# Shaping a minibinder for a DinB-like domain

The helical surface of this DinB-like domain-containing protein from Acidobacteriota mixes aromatic rings and histidines with charged side chains of both signs. A partner has to cover the nonpolar parts without leaving polar groups stranded away from water. Here a 66-residue minibinder meets that problem through a series of variants, each made from the best design so far, the template. All structures and binding effects are computed, and none is measured.

Target sequence: MDAPRRWQRTALPAHVKEMPMSERSQDKAGAHRRLITRLEQQAEDVRRLTAGLDDEQLSRRTVPAKWSLKELVCHLGRIQDVFDARVAAMVGQEQPAIASYEPEDDPDFEGLTRRPASACLQDFFSGRDRLFARLEALGPEQWHRSGRHPEYPNYDVHFAVEYMAHHEAHHIYQMYQRRAPLGRLPHH

Starting binder: MRFFFDDDFFDGEFLDDEEQMFYYLDYRIKQGELSFEEADEIIEEVMESGEVPTFAEFKEIVEEFL

Backbone model:
Amino acid sequence: MDAPRRWQRTALPAHVKEMPMSERSQDKAGAHRRLITRLEQQAEDVRRLTAGLDDEQLSRRTVPAKWSLKELVCHLGRIQDVFDARVAAMVGQEQPAIASYEPEDDPDFEGLTRRPASACLQDFFSGRDRLFARLEALGPEQWHRSGRHPEYPNYDVHFAVEYMAHHEAHHIYQMYQRRAPLGRLPHH
Amino acid sequence: MRFFFDDDFFDGEFLDDEEQMFYYLDYRIKQGELSFEEADEIIEEVMESGEVPTFAEFKEIVEEFL
Repeated sequence: MDAPRRWQRTALPAHVKEMPMSERSQDKAGAHRRLITRLEQQAEDVRRLTAGLDDEQLSRRTVPAKWSLKELVCHLGRIQDVFDARVAAMVGQEQPAIASYEPEDDPDFEGLTRRPASACLQDFFSGRDRLFARLEALGPEQWHRSGRHPEYPNYDVHFAVEYMAHHEAHHIYQMYQRRAPLGRLPHH
Repeated sequence: MRFFFDDDFFDGEFLDDEEQMFYYLDYRIKQGELSFEEADEIIEEVMESGEVPTFAEFKEIVEEFL
């Protein structure tokens, strides 16, 4: 069956609307804290979107030819590891070369998706805890450490983490779609 | 299925509407025409509408922000 073209309207996270713009625009250190808070909230979205479902449901491609919830979580965990490594490189080296990443060329990805969904979720959340520890330890100048990227002339730690959060938001959007046929989302 | 969401070249010739929407936002961010926050606001508004737009409809929504 083709996927329903309707969203779960009650599934939209309320916290997306609550951050005041004036606070973000007034303080660069506040901007870094807000970005970390955003990543915390997005991780909680992943938890909610996968809650109450067993491995078969999480592995089911509820939209034909599109990744399941499990496959999306595996992808997000892999991307998180790539970006965590980029942050580490930019902090620890002077102007490191930033390598391209293509999921289609990643030989490990299919193996990751064959595991139980609980393994993908554990990797995602444990990886998020490690990323939080790294980001919380960064001083202001370390957020501006940069690398050489072929397409972005001003690629630094802040930009990389912002891009990762944006990419993750794209996939959280897809997870809402994938979950819709599987039942109602639990509320807080 | 191919995913080109990060730093890699994106082959949009065979993309469905969902994939084209993400590609279009990333393109506008790369051009400096949208911030990450603005792109997220656009996604949120689309999600709150209760219907998934076609790519043509989504492009019009984005262009109203530009």

## 1. M47D

M47D is computed to be unfavorable. The swap puts a short carboxylate in place of a flexible, nonpolar methionine in the binder's second helix. Neither the starting design nor this variant docks reliably, so no particular contact can be blamed. The starting design remains the template.

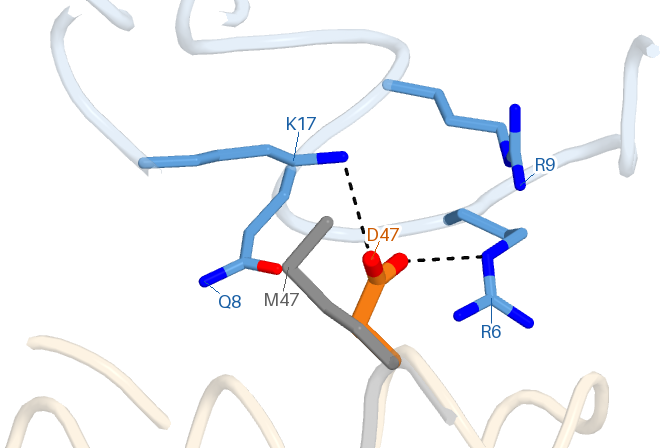
M47D near target Arg6, Gln8, Arg9 and Lys17, with the old side chain in gray, the new one in orange and target residues in blue. Throughout, dashed lines are the polar contacts of just the one model drawn; the text goes by what most predictions agree on, which may be fewer bonds.

## 2. E48N

With E48N, the prediction is essentially unchanged. One position further along the second helix, an acid becomes a shorter, neutral amide. The binder's placement stays uncertain, and the swap is dropped.

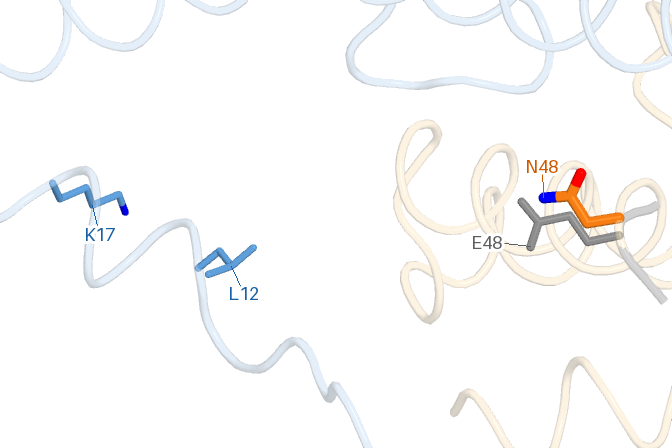
E48N with target Leu12 and Lys17.

## 3. G50L+P53G

The calculation is indifferent to G50L+P53G. Both swaps fall in the loop after the binder's second helix, where losing glycine should restrict the backbone and losing proline should loosen it. No dependable binding mode emerges, and neither is kept.

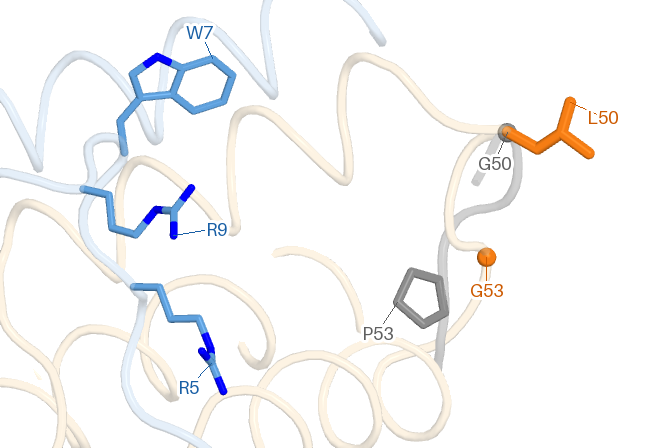
G50L+P53G with target Arg5, Trp7 and Arg9.

## 4. F3W

F3W brings no appreciable predicted change. It enlarges an aromatic ring in the binder's N-terminal loop, but the complex is still too poorly defined to show what the indole might touch. Phe3 stays.

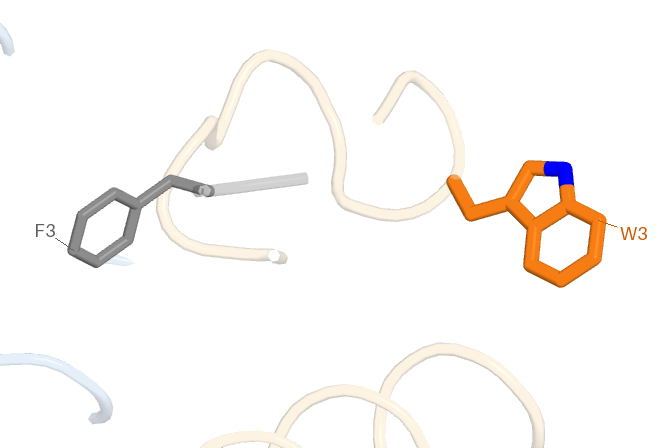
F3W, with no target residue close enough to be drawn.

## 5. E18F

The predicted effect of E18F is neutral. Trading a charge for an aromatic ring in the binder's first helix again leaves the docking unresolved, so the template is still the starting sequence.

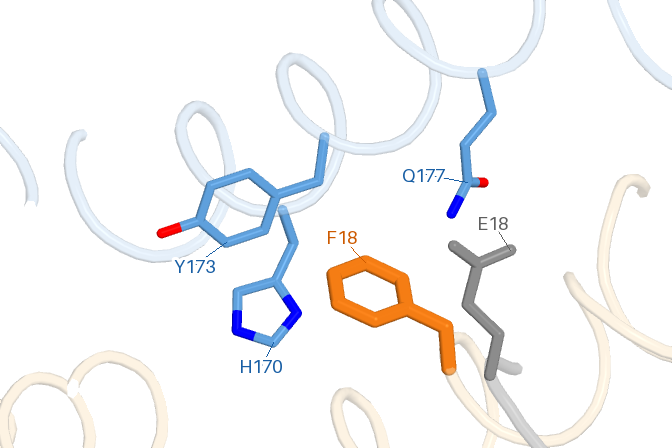
E18F with target His170, Tyr173 and Gln177.

## 6. E38Q+E51L

E38Q+E51L gives a large predicted gain. The binder now has a defined position on the target, yet neither Gln38 in its second helix nor Leu51 in the following loop makes a persistent contact there. Removing two negative charges from an acidic binder might ease repulsion or alter its preferred conformation, but this variant cannot apportion the credit. Both swaps enter the template.

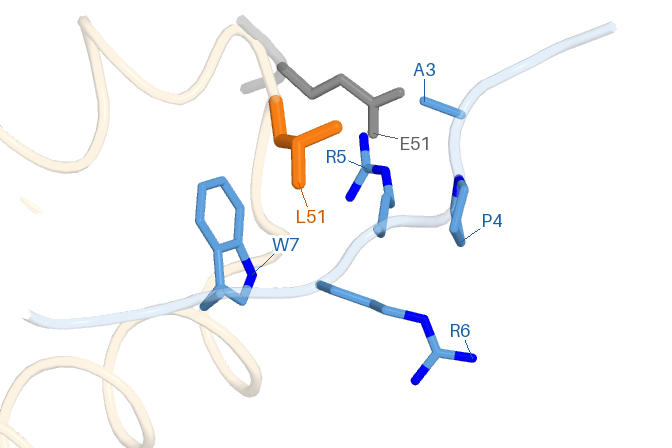
E51L with target Ala3, Pro4, Arg5, Arg6 and Trp7.

## 7. L51E

L51E is strongly disfavored by the calculation. It restores the original loop glutamate while keeping Gln38, which shows that Leu51 matters in this background and that E38Q is not enough alone.

Neither side chain at position 51 holds on to the target, so the effect is probably indirect. The binder shifts: its Asp40 gains a salt bridge to target Arg38, while its Phe4 and Phe22 lose their packing against target Tyr163 and Gln174, respectively. Leu51 is retained.

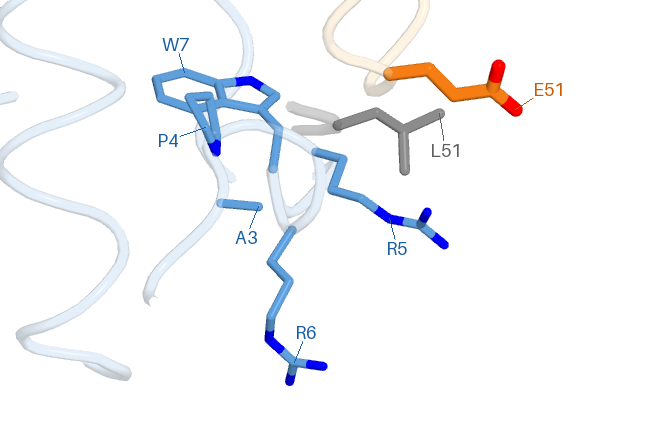
L51E with target Ala3, Pro4, Arg5, Arg6 and Trp7.

## 8. F65Y

F65Y is expected to hurt. It adds a hydroxyl to a ring in the binder's third helix that has no lasting target contact before or after.

As the binder moves, its Glu18 and Phe22 leave target Tyr173, and its Asp40 stops packing against target His166. New contacts include binder Leu25 against His166 and an Asp40 salt bridge to target Arg38. This mixed exchange offers no clear explanation, and Phe65 stays.

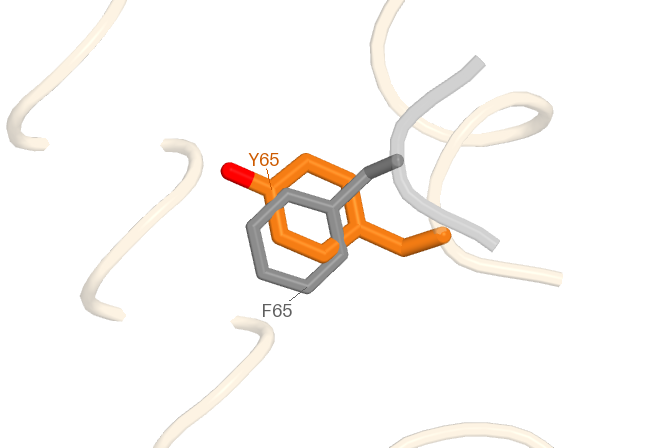
F65Y, with no target residue close enough to be drawn.

## 9. R2K

R2K makes little difference to the prediction. Arg2, in the binder's N-terminal loop, forms salt bridges with target Glu102 and Glu151, and lysine sustains neither despite carrying the same charge.

In the adjusted complex, binder Phe5 meets target Tyr163 and binder Leu25 meets target His166 and His170, while binder Glu18 leaves target Tyr173. Either the new packing compensates or those salt bridges contribute little. The template keeps Arg2.

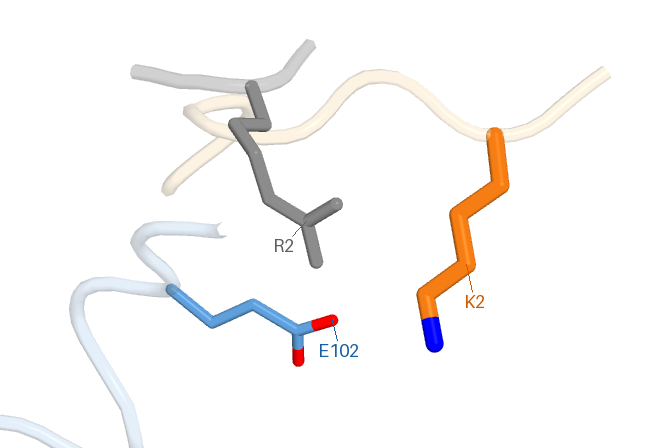
R2K with target Glu102.

## 10. P53G+I61T

P53G+I61T produces a large predicted loss. In the binder's loop, Pro53 grazes target Tyr173, whereas Gly53 brushes target Trp7. In the third helix, Ile61 has no regular target partner, but Thr61 rests against target Trp7 and Leu12.

The binder repositions, picking up contacts with target Met19, Met21 and Tyr152. Its Phe3 leaves target Tyr163, its Met21 leaves target Tyr173, and its Glu18 loses a salt bridge to target Arg178. A looser loop or a more polar helix could each disturb the fold. The earlier P53G variant, lacking a defined complex, cannot separate them. Neither swap is carried forward.

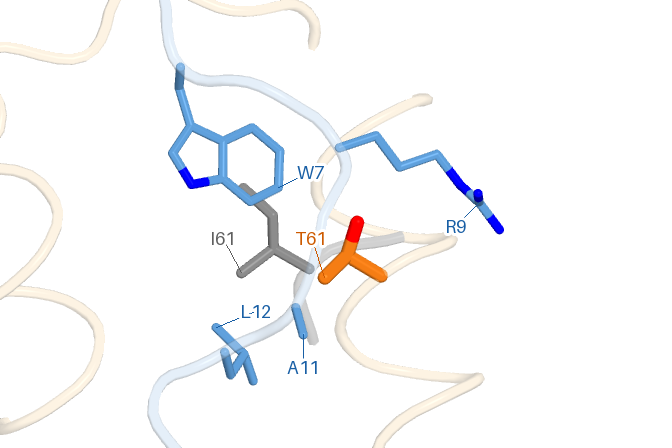
I61T with target Trp7, Arg9, Ala11 and Leu12.

## 11. D40N

The predicted effect of D40N is positive. Asp40, in the binder's second helix, lies against target Arg38 and His166, with a backbone hydrogen bond to the former and another hydrogen bond to the latter. Asn40 still packs and hydrogen-bonds with Arg38 but lets go of His166.

With the accompanying shift, binder Leu25 reaches His166. Binder Arg2, Phe4 and Glu18 lose contacts with target Glu102, Tyr163 and Tyr173, respectively. An acid might seem the natural partner for arginine, but a neutral amide of similar size can hydrogen-bond while costing less to remove from water, which may explain the preference. Asn40 joins the template.

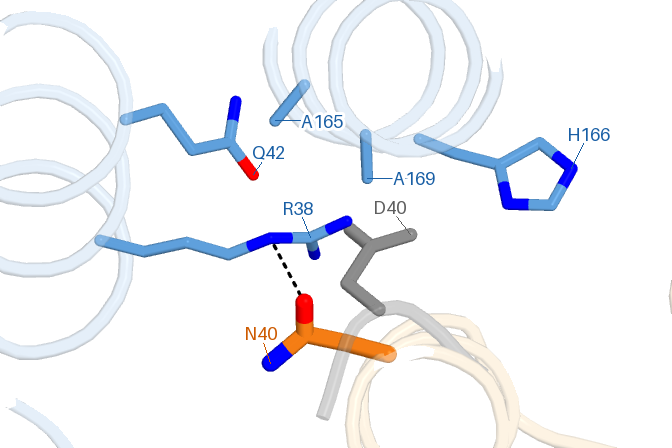
D40N with target Arg38, Gln42, Ala165, His166 and Ala169.

## 12. F36H

F36H is computed to be highly unfavorable. Phe36, in the binder's second helix, nestles among target Phe159, Glu162, Tyr163 and His166. With histidine there, the binder can no longer be placed with confidence. The smaller, more polar imidazole presumably makes a poor substitute for a phenyl ring in this largely aromatic patch, suggesting that Phe36 is an anchor. It is retained.

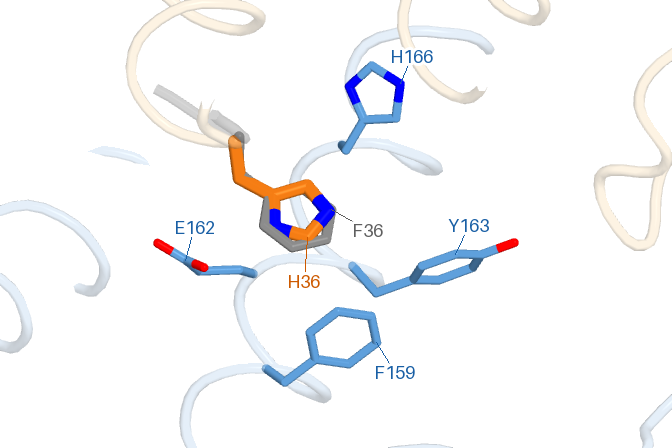
F36H with target Phe159, Glu162, Tyr163 and His166.

## 13. M47I

M47I is favored by the calculation. Binder Met47 touches target Ile172, Tyr173 and Tyr176, and isoleucine keeps only the two tyrosines. The binder resettles so that, along the same helix, its Asn40 packs and hydrogen-bonds with target His166 and its Glu44 forms a salt bridge with target Arg38.

A compact, branched side chain may seat this helix better than the longer methionine. A nonpolar preference would also fit the earlier loss with aspartate, although that complex was ill defined. Ile47 becomes part of the template.

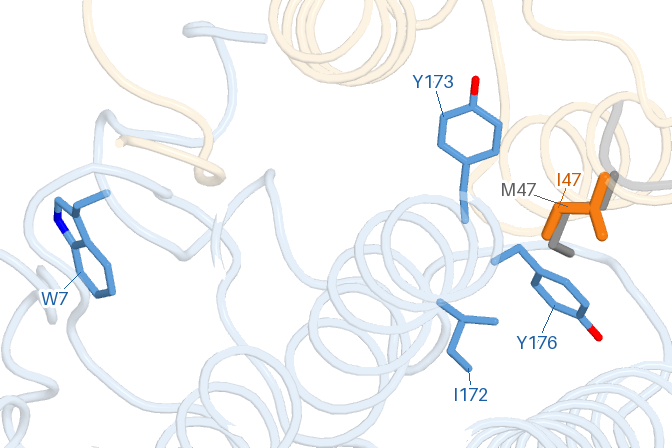
M47I with target Trp7, Ile172, Tyr173 and Tyr176.

## 14. E19K+M21Y

E19K+M21Y is expected to hurt substantially. Both swaps are in the binder's first helix. Glu19 forms a salt bridge with target Lys66, which the like-charged Lys19 cannot replace. Tyr21 lies against target Tyr173 as Met21 does, but with a bulkier, stiffer side chain.

The binder shifts, its Asn40 parts from target His166, and its Ile61 meets target Trp7. Charge reversal is a plausible cause, though the tyrosine could contribute too. Both swaps are discarded.

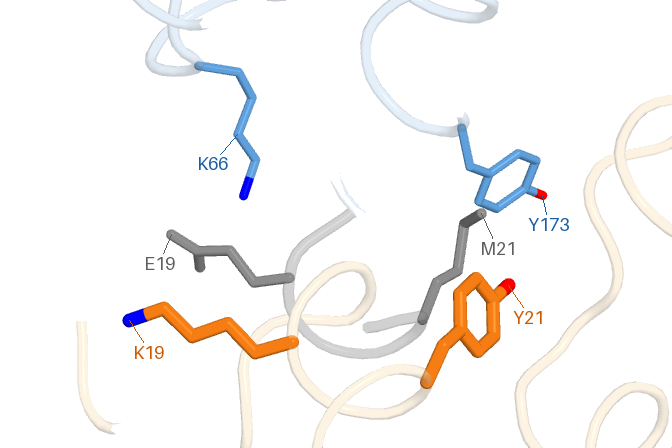
E19K+M21Y with target Lys66 and Tyr173.

## 15. F5W

F5W leaves the prediction about level. Phe5, in the binder's N-terminal loop, sits against target Tyr152, Phe159 and Tyr163. Tryptophan finds no stable contact, and binder Phe22 loses target His167 as the complex adjusts. That this costs so little suggests that the loop's packing is dispensable. The template is unchanged.

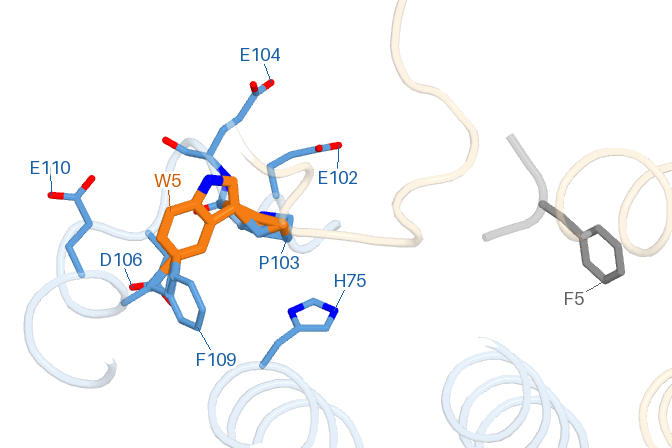
F5W with target His75, Glu102, Pro103, Glu104, Asp106, Phe109 and Glu110.

## The final design

The best design overall comes from variant 13 and carries E38Q+D40N+M47I+E51L. Its predicted binding is far better than that of the start, and its interface is modelled with confidence.

Final binder: MRFFFDDDFFDGEFLDDEEQMFYYLDYRIKQGELSFEQANEIIEEVIESGLVPTFAEFKEIVEEFL

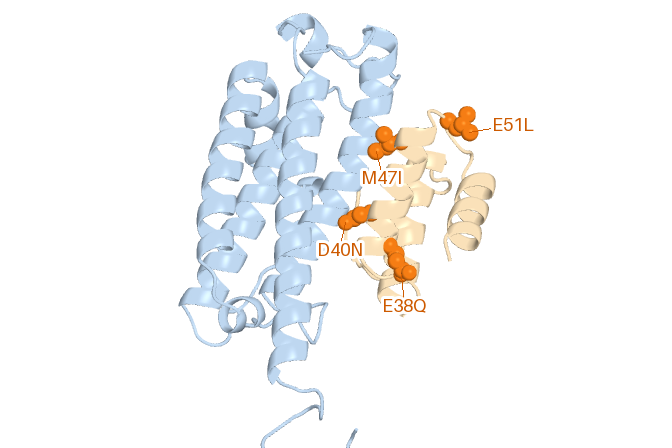
The final complex, with the target in pale blue, the binder in pale orange and side chains that differ from the start as orange spheres.

## What this target wants

The predictions favor nonpolar side chains from two binder helices laid along the target's Phe159 to Tyr176 stretch. Phenylalanine at binder position 36 fills the patch around target Phe159 and Tyr163, and isoleucine at 47 suits target Tyr173 and Tyr176. Binder Phe22, Leu25 and Ile29 cover target His166, Met21 and Val46 meet target Tyr173, and Ile43 meets target Ala169, although these positions are not tested individually.

Among the polar contacts, neutral asparagine is preferred to aspartate at binder position 40, beside target Arg38 and His166, and binder Asp26 also hydrogen-bonds to His166. Binder acids pair with the target's basic residues in the model: Asp16 and Glu19 with Lys66, Glu18 with Arg178, Glu37 with Arg34, and Glu44 with Arg38.

The calculations argue against histidine at binder position 36, aspartate at 47, and the pairs E19K+M21Y and P53G+I61T. They also favor leucine over glutamate at 51 and phenylalanine over tyrosine at 65, even though neither position makes a persistent contact with the target.